# Reshaping a minibinder against a Leptospira monooxygenase

The target is an antibiotic biosynthesis monooxygenase from Leptospira, or possibly one domain of it.

Target sequence: MIVIVSSYKVLEEKIEEFKRVSAEMAKESLETEEGVLRLDVLQGDGDAARFLFIEAYKSEAARKKHLETPQFVSWRRAVPEWFSQGSTSIQYLPIQTDLQK

Its site combines a strand running from S87 to I90, the loop residues F83 and G86, and a helical surface that includes E68, V73, R76, R77, P80 and E81. An 87-residue minibinder pairs its first strand with the target's strand and lays a long loop over the helical surface.

Starting binder: SLSGISEDEIDVEREKIATHGYPASSLEEAEEKVRKKLEELLAEGYPAENLEASIVNLGEENPELYGDLLSMPYEAYIDVFAEVKNR

Modelled complex:
């Protein structure tokens, strides 16, 4: 299991578009990709332009396959011009999660 | 202590603790973003040997997926490492 937490910050005027496009990508991936176990799109309650994605994949191969999907490709085409900062991604070890039931 | 050691513990290993990513419209822009971020990390006290920079062109790496359709085809990133001494 691969767990990644990614952080993004977007331009104020792009917050609503980023929410919609990211939620659509996440929903499509969860519905169609067996190797995607979790893809949460979270918005900062104290910073509306800050976003956090919680990602879980069955394997590294599943993660790489996700990056080649039409919905991810559409996301990658749309969002880079909306970023106000660079992104940060950190891999985590799952010590306790509902994904291990 | 945390465990981030690779499955093969042959020697003292470094664990990737973060990746910083920067899409860019040109190679020159990608290089500038990497340079600026490296300067920031060095000023924060990260050892240079623990920072690895890469620039890829997604249209060249995955031409069937992206071709020349991206406005920001370059992906500049910096991997940050730390030594794992957990036992």
């Amino acid at each position: 299991m691969i767990v990644i937490v990614s952080s993004y910050k977007v331009l104020e005027e792009k917050i609503e578009e980023f929410k919609r496009v990211s939620a659509e990508m996440a929903k499509e991936s969860l519905e169609t990709e067996e190797g995607v176990l979790r893809l949460d799109v979270l918005q900062g309650d104290g910073d509306a332009a800050r976003f956090l994605f919680i990602e879980a994949y069955k394997s590294e191969a599943a993660r790489k396959k996700h990056l080649e999907t039409p919905q991810f490709v559409s996301w990658r085409r749309a969002v880079p011009e909306w970023f106000s900062q660079g992104s940060t991604s950190i891999q985590y070890l799952p010590i306790q999660t509902d994904l291990q039931k | 202590s945390l465990s981030g050691i690779s499955e093969d513990e042959i020697d003292v290993e470094r664990e990737k603790i973060a990746t910083h990513g920067y899409p860019a419209s040109s190679l020159e822009e990608a290089e500038e973003k990497v340079r600026k971020k490296l300067e920031e990390l060095l000023a924060e006290g990260y050892p240079a040997e623990n920072l690895e920079a890469s620039i890829v062109n997604l249209g060249e790496e995955n031409p069937e997926l992206y071709g020349d359709l991206l406005s920001m085809p370059y992906e500049a990133y910096i991997d940050v490492f730390a030594e794992v001494k957990n036992r």

All structures and binding effects here come from computation, not measurement. Each mutant is made from the reference, the best design so far, and compared with it. Residues belong to the binder unless identified as the target's.

## 1. Y66L and L70V

In the long loop, Y66 rests against the target's V73 and R76, and L70 against its R77. Would Y66L with L70V help or hurt the interaction?

They are predicted to hurt it. No reliable bound arrangement emerges, so the new contacts are unknown. Both side chains shrink and may cover too little of the helical surface.

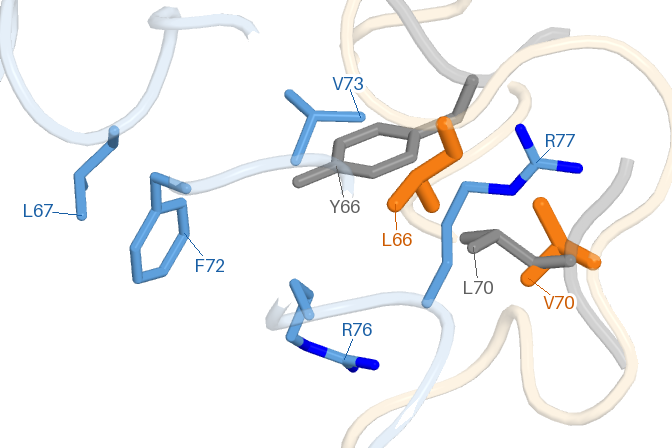
Y66L and L70V near the target's V73, R76 and R77, with old side chains gray, new ones orange and target residues blue. Throughout, dashed lines are the polar contacts of just the one model drawn; the description keeps to bonds found in a majority of the models.

## 2. L65T and L70Y

Loop residue L65 touches the target's E68 and V73, and its backbone hydrogen-bonds to the target's R77, where L70 also rests. How does binding shift, if at all, with L65T and L70Y?

It shifts downward in the prediction, with no dependable placement of the binder. Threonine offers less nonpolar surface and tyrosine needs more room, so either could be responsible.

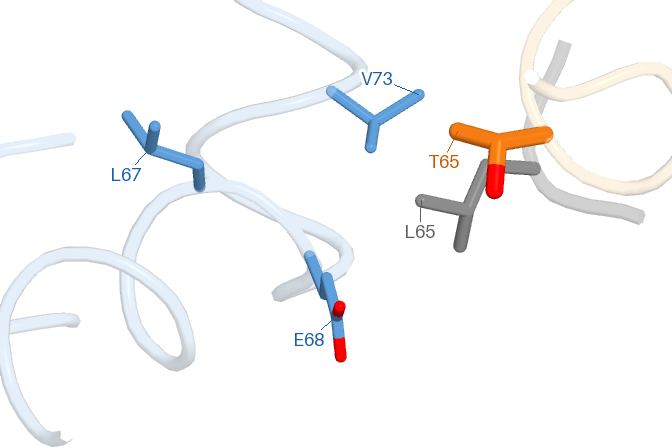
L65T beside the target's L67, E68 and V73.

## 3. A18I

A18, on the first strand, only grazes the target's S89 and I90. Does A18I damage binding?

It doesn't; predicted binding improves, and this mutant becomes the reference. I18 nestles against the target's T88 and I90, although H20 loses its hydrogen bond and packing with that threonine. Isoleucine suits strands and probably fills space that alanine leaves empty.

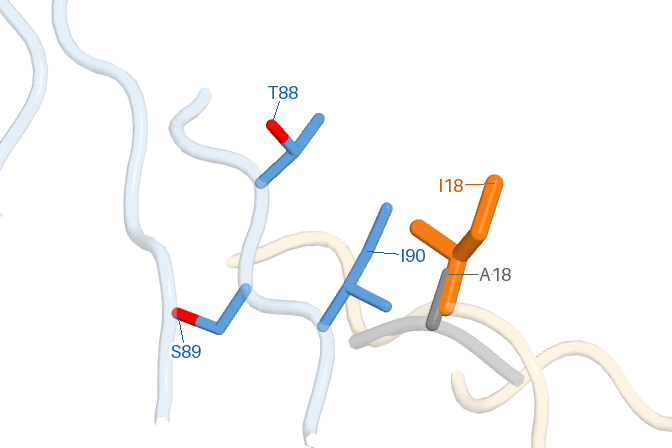
A18I beside the target's T88, S89 and I90.

## 4. L70I and S71G

In the loop, L70 leans on the target's R77 and S71 hydrogen-bonds to its E81. What do L70I and S71G do to affinity?

They have no discernible effect on computed affinity, so the reference stays. I70 makes no lasting contact and G71 only brushes the target's E81. Meanwhile, D68 gains a salt bridge to the target's R77, which may offset those losses.

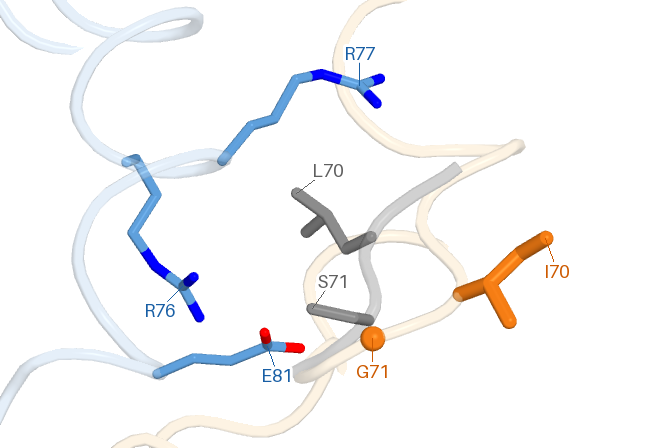
L70I and S71G near the target's R76, R77 and E81.

## 5. G21S and N62R

Strand residue G21 bonds through its backbone to the target's S87, while loop residue N62 has no stable partner on the target. Can the G21S and N62R mutant out-bind the reference?

Yes, it is predicted to, and both mutations carry forward. S21 preserves the backbone pairing, and R62 lies against the target's E68 in a salt bridge. This new charge pair is the likelier explanation, though neither mutation is tested alone.

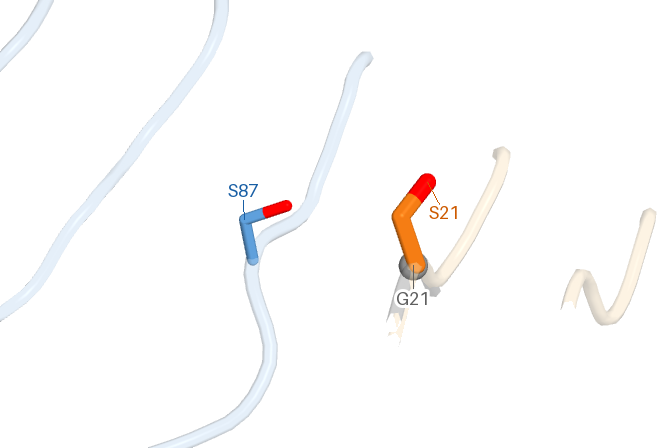
G21S beside the target's S87.

## 6. P23I and S71A

P23, on the first strand, contacts the target's P80 and F83, and loop residue S71 hydrogen-bonds to its E81. Would P23I with S71A help or hurt?

They help in the model, and both enter the reference. I23 keeps proline's contacts and also reaches the target's R76, while A71 gives up the hydrogen bond. At the binder's N-terminus, S1 now bonds to the target's E55 and L2 touches its W75. Broader nonpolar packing by I23 plausibly contributes.

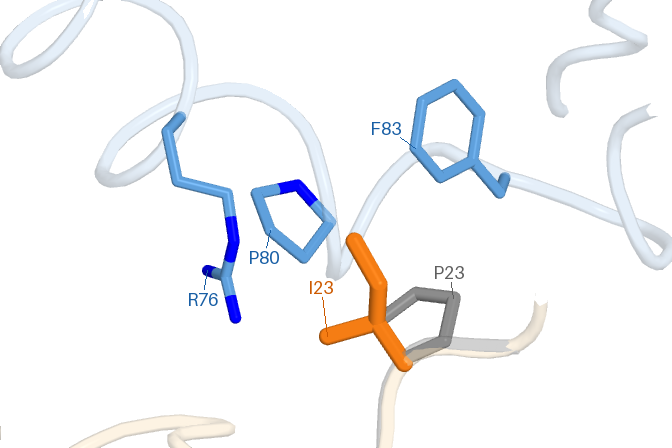
P23I among the target's R76, P80 and F83.

## 7. S25K and M72V

S25 sits in a loop without steady target contact. M72, in the long loop, lies against the target's P80 and E81, with a backbone hydrogen bond to its R76. Which way does binding move with S25K and M72V?

Predicted binding drops sharply. Neither new residue engages the target, the binder changes position, and the S1 and L2 contacts vanish. Short, branched valine probably cannot match methionine's reach.

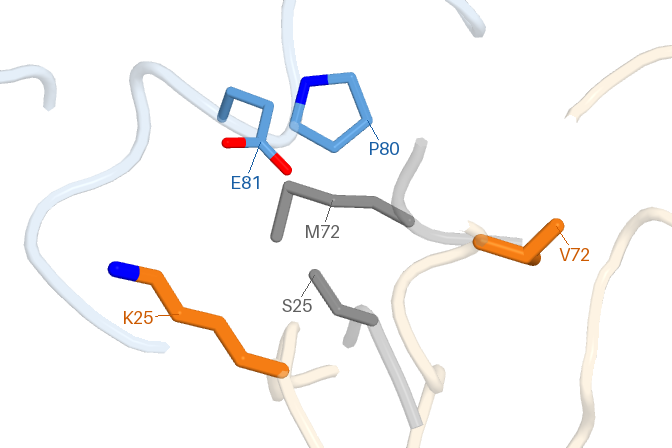
M72V and S25K, shown with the target's P80 and E81.

## 8. T19S and M72V

Strand residue T19 pairs backbone to backbone with the target's S89, and M72 meets its R76, P80 and E81. Does T19S with M72V damage binding?

It does; modelled binding suffers badly, and no convincing complex forms. M72V is common to this mutant and the previous one, which strengthens the suspicion that methionine matters.

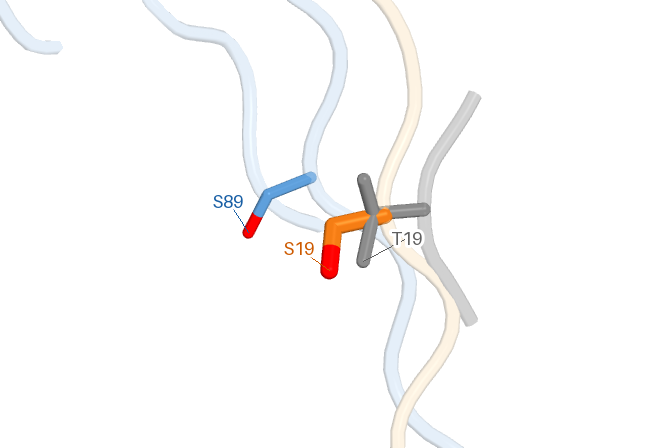
T19S beside the target's S89.

## 9. T19S

T19 meets the target's S89 through its backbone. What is the effect of T19S alone on affinity?

Predicted affinity decreases, though less than with M72V added, again implicating that mutation. S19 keeps the backbone bond, but S1 loses a hydrogen bond to the target's E55 and I5 leaves its S89. Threonine's branched side chain may hold the strand in shape better than serine does.

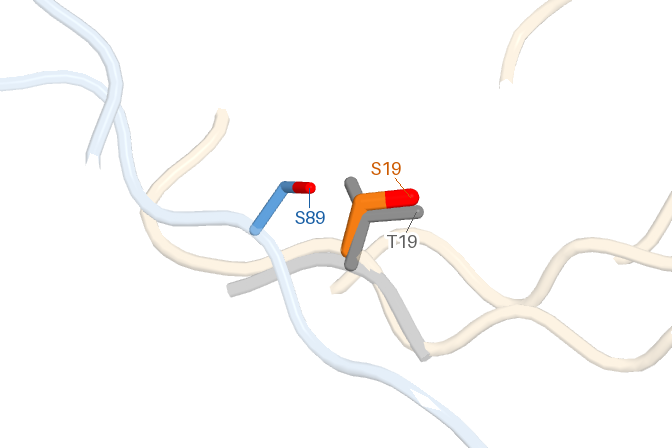
T19S on its own, next to the target's S89.

## 10. S1E and L69V

The N-terminal S1 hydrogen-bonds to the target's E55, and loop residue L69 skims its R76 and R77. Can S1E with L69V out-bind the reference?

No, it is predicted to fall short. E1 makes no lasting contact, V69 only brushes the target's R77, and L2 and I5 lose their packing. Repulsion between E1 and the target's E55 could be the cause, but the valine may share the blame.

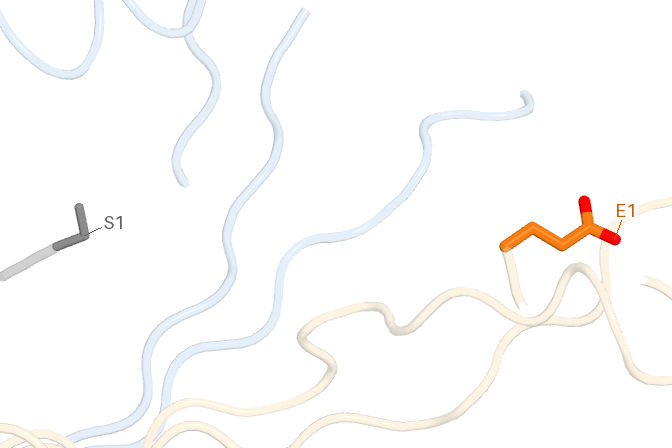
S1E, with the old binder laid onto the new pose and no target residue close enough to draw.

## 11. D68P and L69D

In the loop, D68 forms a salt bridge with the target's R77, while L69 lightly touches its R76 and R77. Would D68P with L69D help or hurt?

They are predicted to help, and this mutant becomes the reference. P68 has no steady contact, but D69 takes over the salt bridge and the backbone of Y66 gains a hydrogen bond to the same arginine. The S1 and L2 contacts disappear. The acid may be better placed at 69, and proline may stiffen the loop.

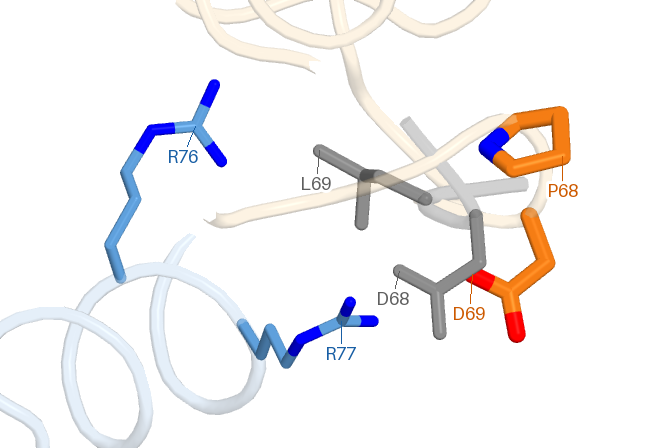
D68P and L69D near the target's R76 and R77.

## 12. I23G

Strand residue I23 now rests on the target's R76 and P80. How does binding respond to I23G?

It shifts downward in the calculation. G23 has no lasting contact with the target. This single change supports the value of nonpolar bulk here, although glycine may also loosen the strand.

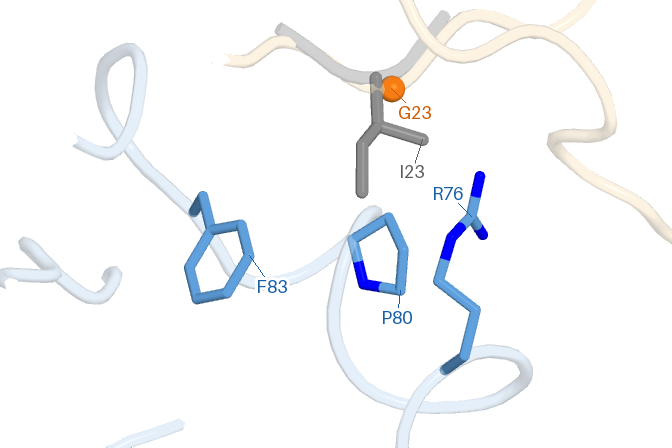
I23G near the target's R76, P80 and F83.

## 13. R62N and L70M

In the loop, R62 forms a salt bridge with the target's E68, and L70 lies against its R77. Do R62N and L70M damage binding?

They do; predicted binding suffers greatly. N62 loses hold of the target, and M70 moves over to the target's R76. I23 picks up the target's F83, while H20 comes off its T88. The missing salt bridge is a likely cause, though L70M may add to the cost.

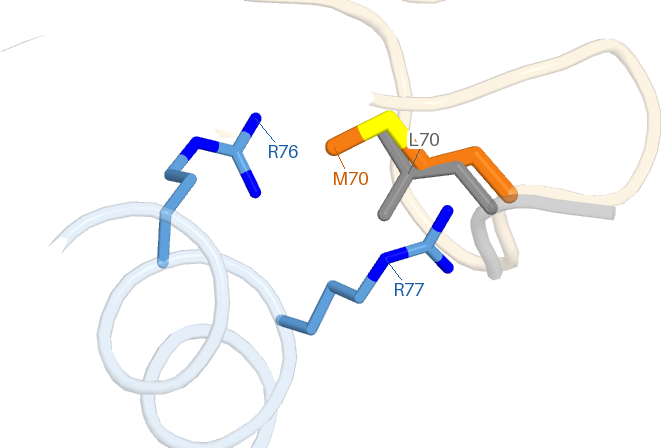
L70M beside the target's R76 and R77.

## 14. Y66E and A71E

Loop residue Y66 spans the target's V73, R76 and R77, while A71 scarcely reaches its E81. How do Y66E and A71E affect affinity?

Computed affinity falls steeply, and the binder finds no reliable position. Despite the nearby arginines, glutamate may be a poor substitute for a broad ring, and E71 could repel the target's E81.

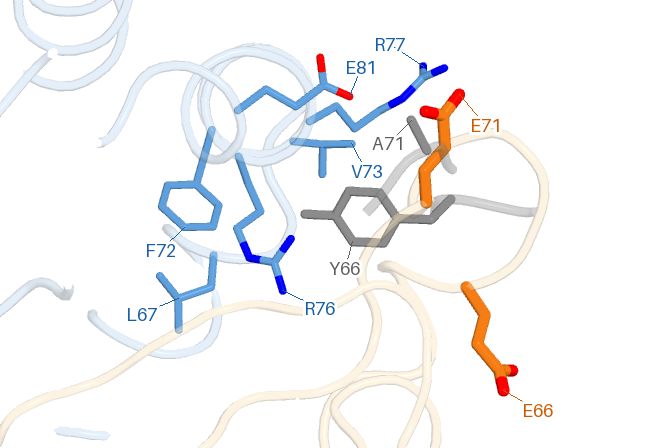
Y66E and A71E with the target's V73, R76, R77 and E81.

## 15. Y66V and P73D

Y66 covers the target's V73, R76 and R77, and P73, further along the loop, grazes its R76. Can Y66V with P73D out-bind the reference?

No, it falls far short in the prediction. V66 only skims the target's R77, and D73 finds no steady partner. The binder moves, bringing E64 and L65 into new contacts but breaking the R62 salt bridge. Losing the ring, the proline's rigidity or both may unseat the loop.

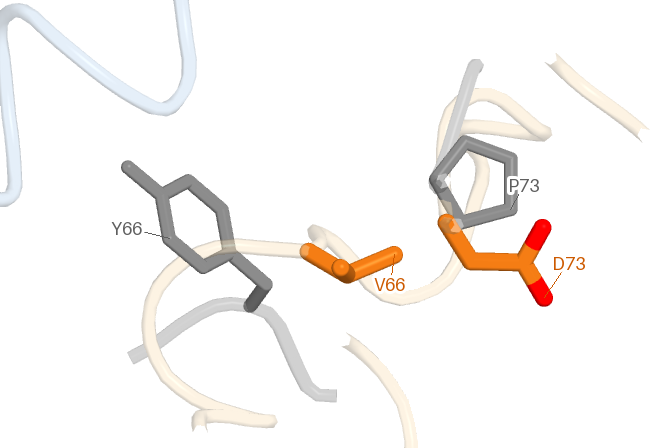
Y66V and P73D, with the old binder laid onto the new pose and no target residue near enough to draw.

## 16. R62L and Y66F

The loop's R62 pairs with the target's E68, and Y66 lies across its V73, R76 and R77. Would R62L with Y66F help or hurt?

They are expected to hurt considerably. The binder shifts and L62 has no stable contact, while F66 keeps most of tyrosine's contacts, losing only the packing against the target's R77. As with R62N, the salt bridge is gone, which is the likelier problem, though the missing hydroxyl may count too.

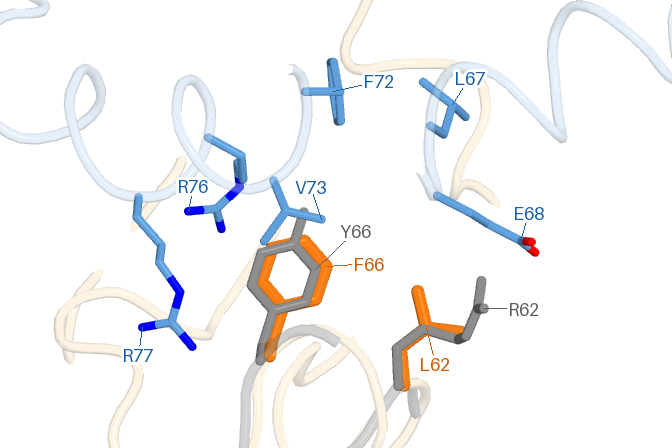
R62L and Y66F near the target's E68, V73, R76 and R77.

## 17. Y22H

Y22, on the first strand, lies against the target's G86. Does binding shift with Y22H?

Predicted binding shifts far downward. H22 still touches that glycine, and the only contact lost is between I18 and the target's T88, which hardly explains so large a drop. The bigger ring may cover the glycine better or support the binder's own fold.

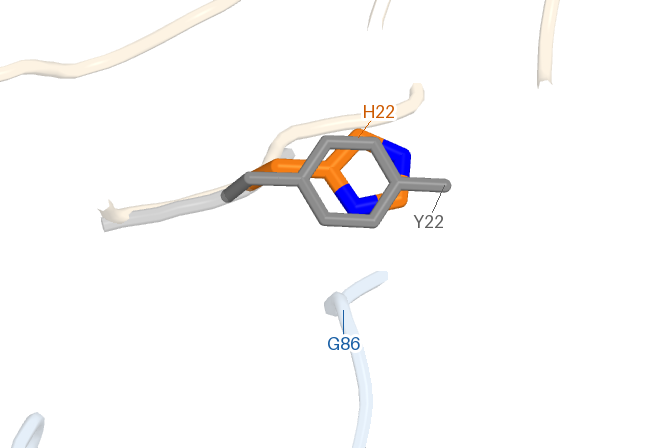
Y22H beside the target's G86.

## 18. Y66L and M72I

In the loop, Y66 contacts the target's V73, R76 and R77, and M72 its R76, P80 and E81. Does Y66L with M72I damage binding?

It does, severely, in the model. L66 retains only its backbone bond to the target's R77, and I72 touches only its E81. The binder moves, and new contacts, including a backbone pairing of I17 with the target's Q91, come with losses at I18, I23 and L58. Neither replacement seems able to fill its predecessor's space.

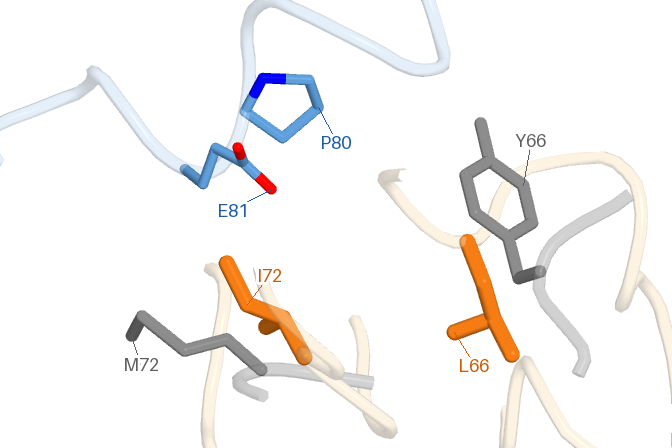
Y66L and M72I near the target's P80 and E81, with the old binder laid onto the new pose.

## 19. M72Q and P73K

Loop residue M72 meets the target's R76, P80 and E81, and P73 just reaches its R76. What do M72Q and P73K do to affinity?

Predicted affinity decreases greatly. Q72 holds no steady contact, while K73 touches the target's E81. The binder is displaced, with I17 and Y77 gaining hydrogen bonds but I18, H20 and I23 losing packing. Glutamine has roughly methionine's length but may be too polar, and the loop may also miss its proline.

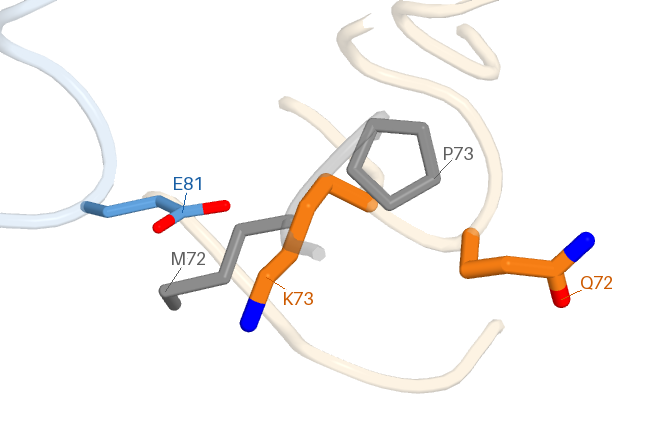
M72Q and P73K near the target's E81, with the old binder laid onto the new pose.

## The best design and what the target favors

Mutant 11 is the best overall, carrying A18I, G21S, P23I, N62R, D68P, L69D and S71A. It is predicted to bind far better than the starting design, with a confidently modelled interface.

Final binder: SLSGISEDEIDVEREKIITHSYIASSLEEAEEKVRKKLEELLAEGYPAENLEASIVNLGEERPELYGPDLAMPYEAYIDVFAEVKNR

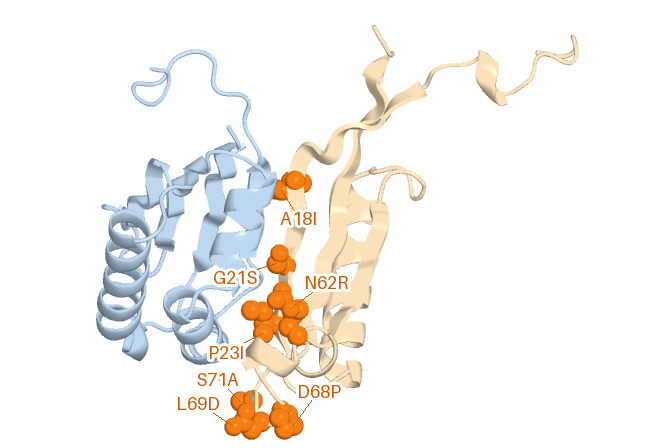
The final complex, with the target pale blue, the binder pale orange and side chains that differ from the start as orange spheres.

Along the first strand, the predictions favor backbone pairing from positions 19 and 21 to the target's S89 and S87. Threonine is preferred to serine at 19, and tyrosine to histidine at 22. Branched nonpolar side chains suit position 18, against the target's T88 and I90, and position 23, against its R76 and P80.

Over the helical surface, they favor complementary charges: R62 for the target's E68, D69 for its R77 and the unchanged E75 for its R76. Large side chains supply the packing, especially Y66 and M72, supported by L58, L65 and L70. The S71 hydrogen bond and the N-terminal contacts appear dispensable.

The predictions argue against stripping the side chain from 23, removing the charge at 62, or replacing Y66 or M72 with smaller or more polar residues. These loop lessons are less certain individually, because every loop mutation is tested alongside another change.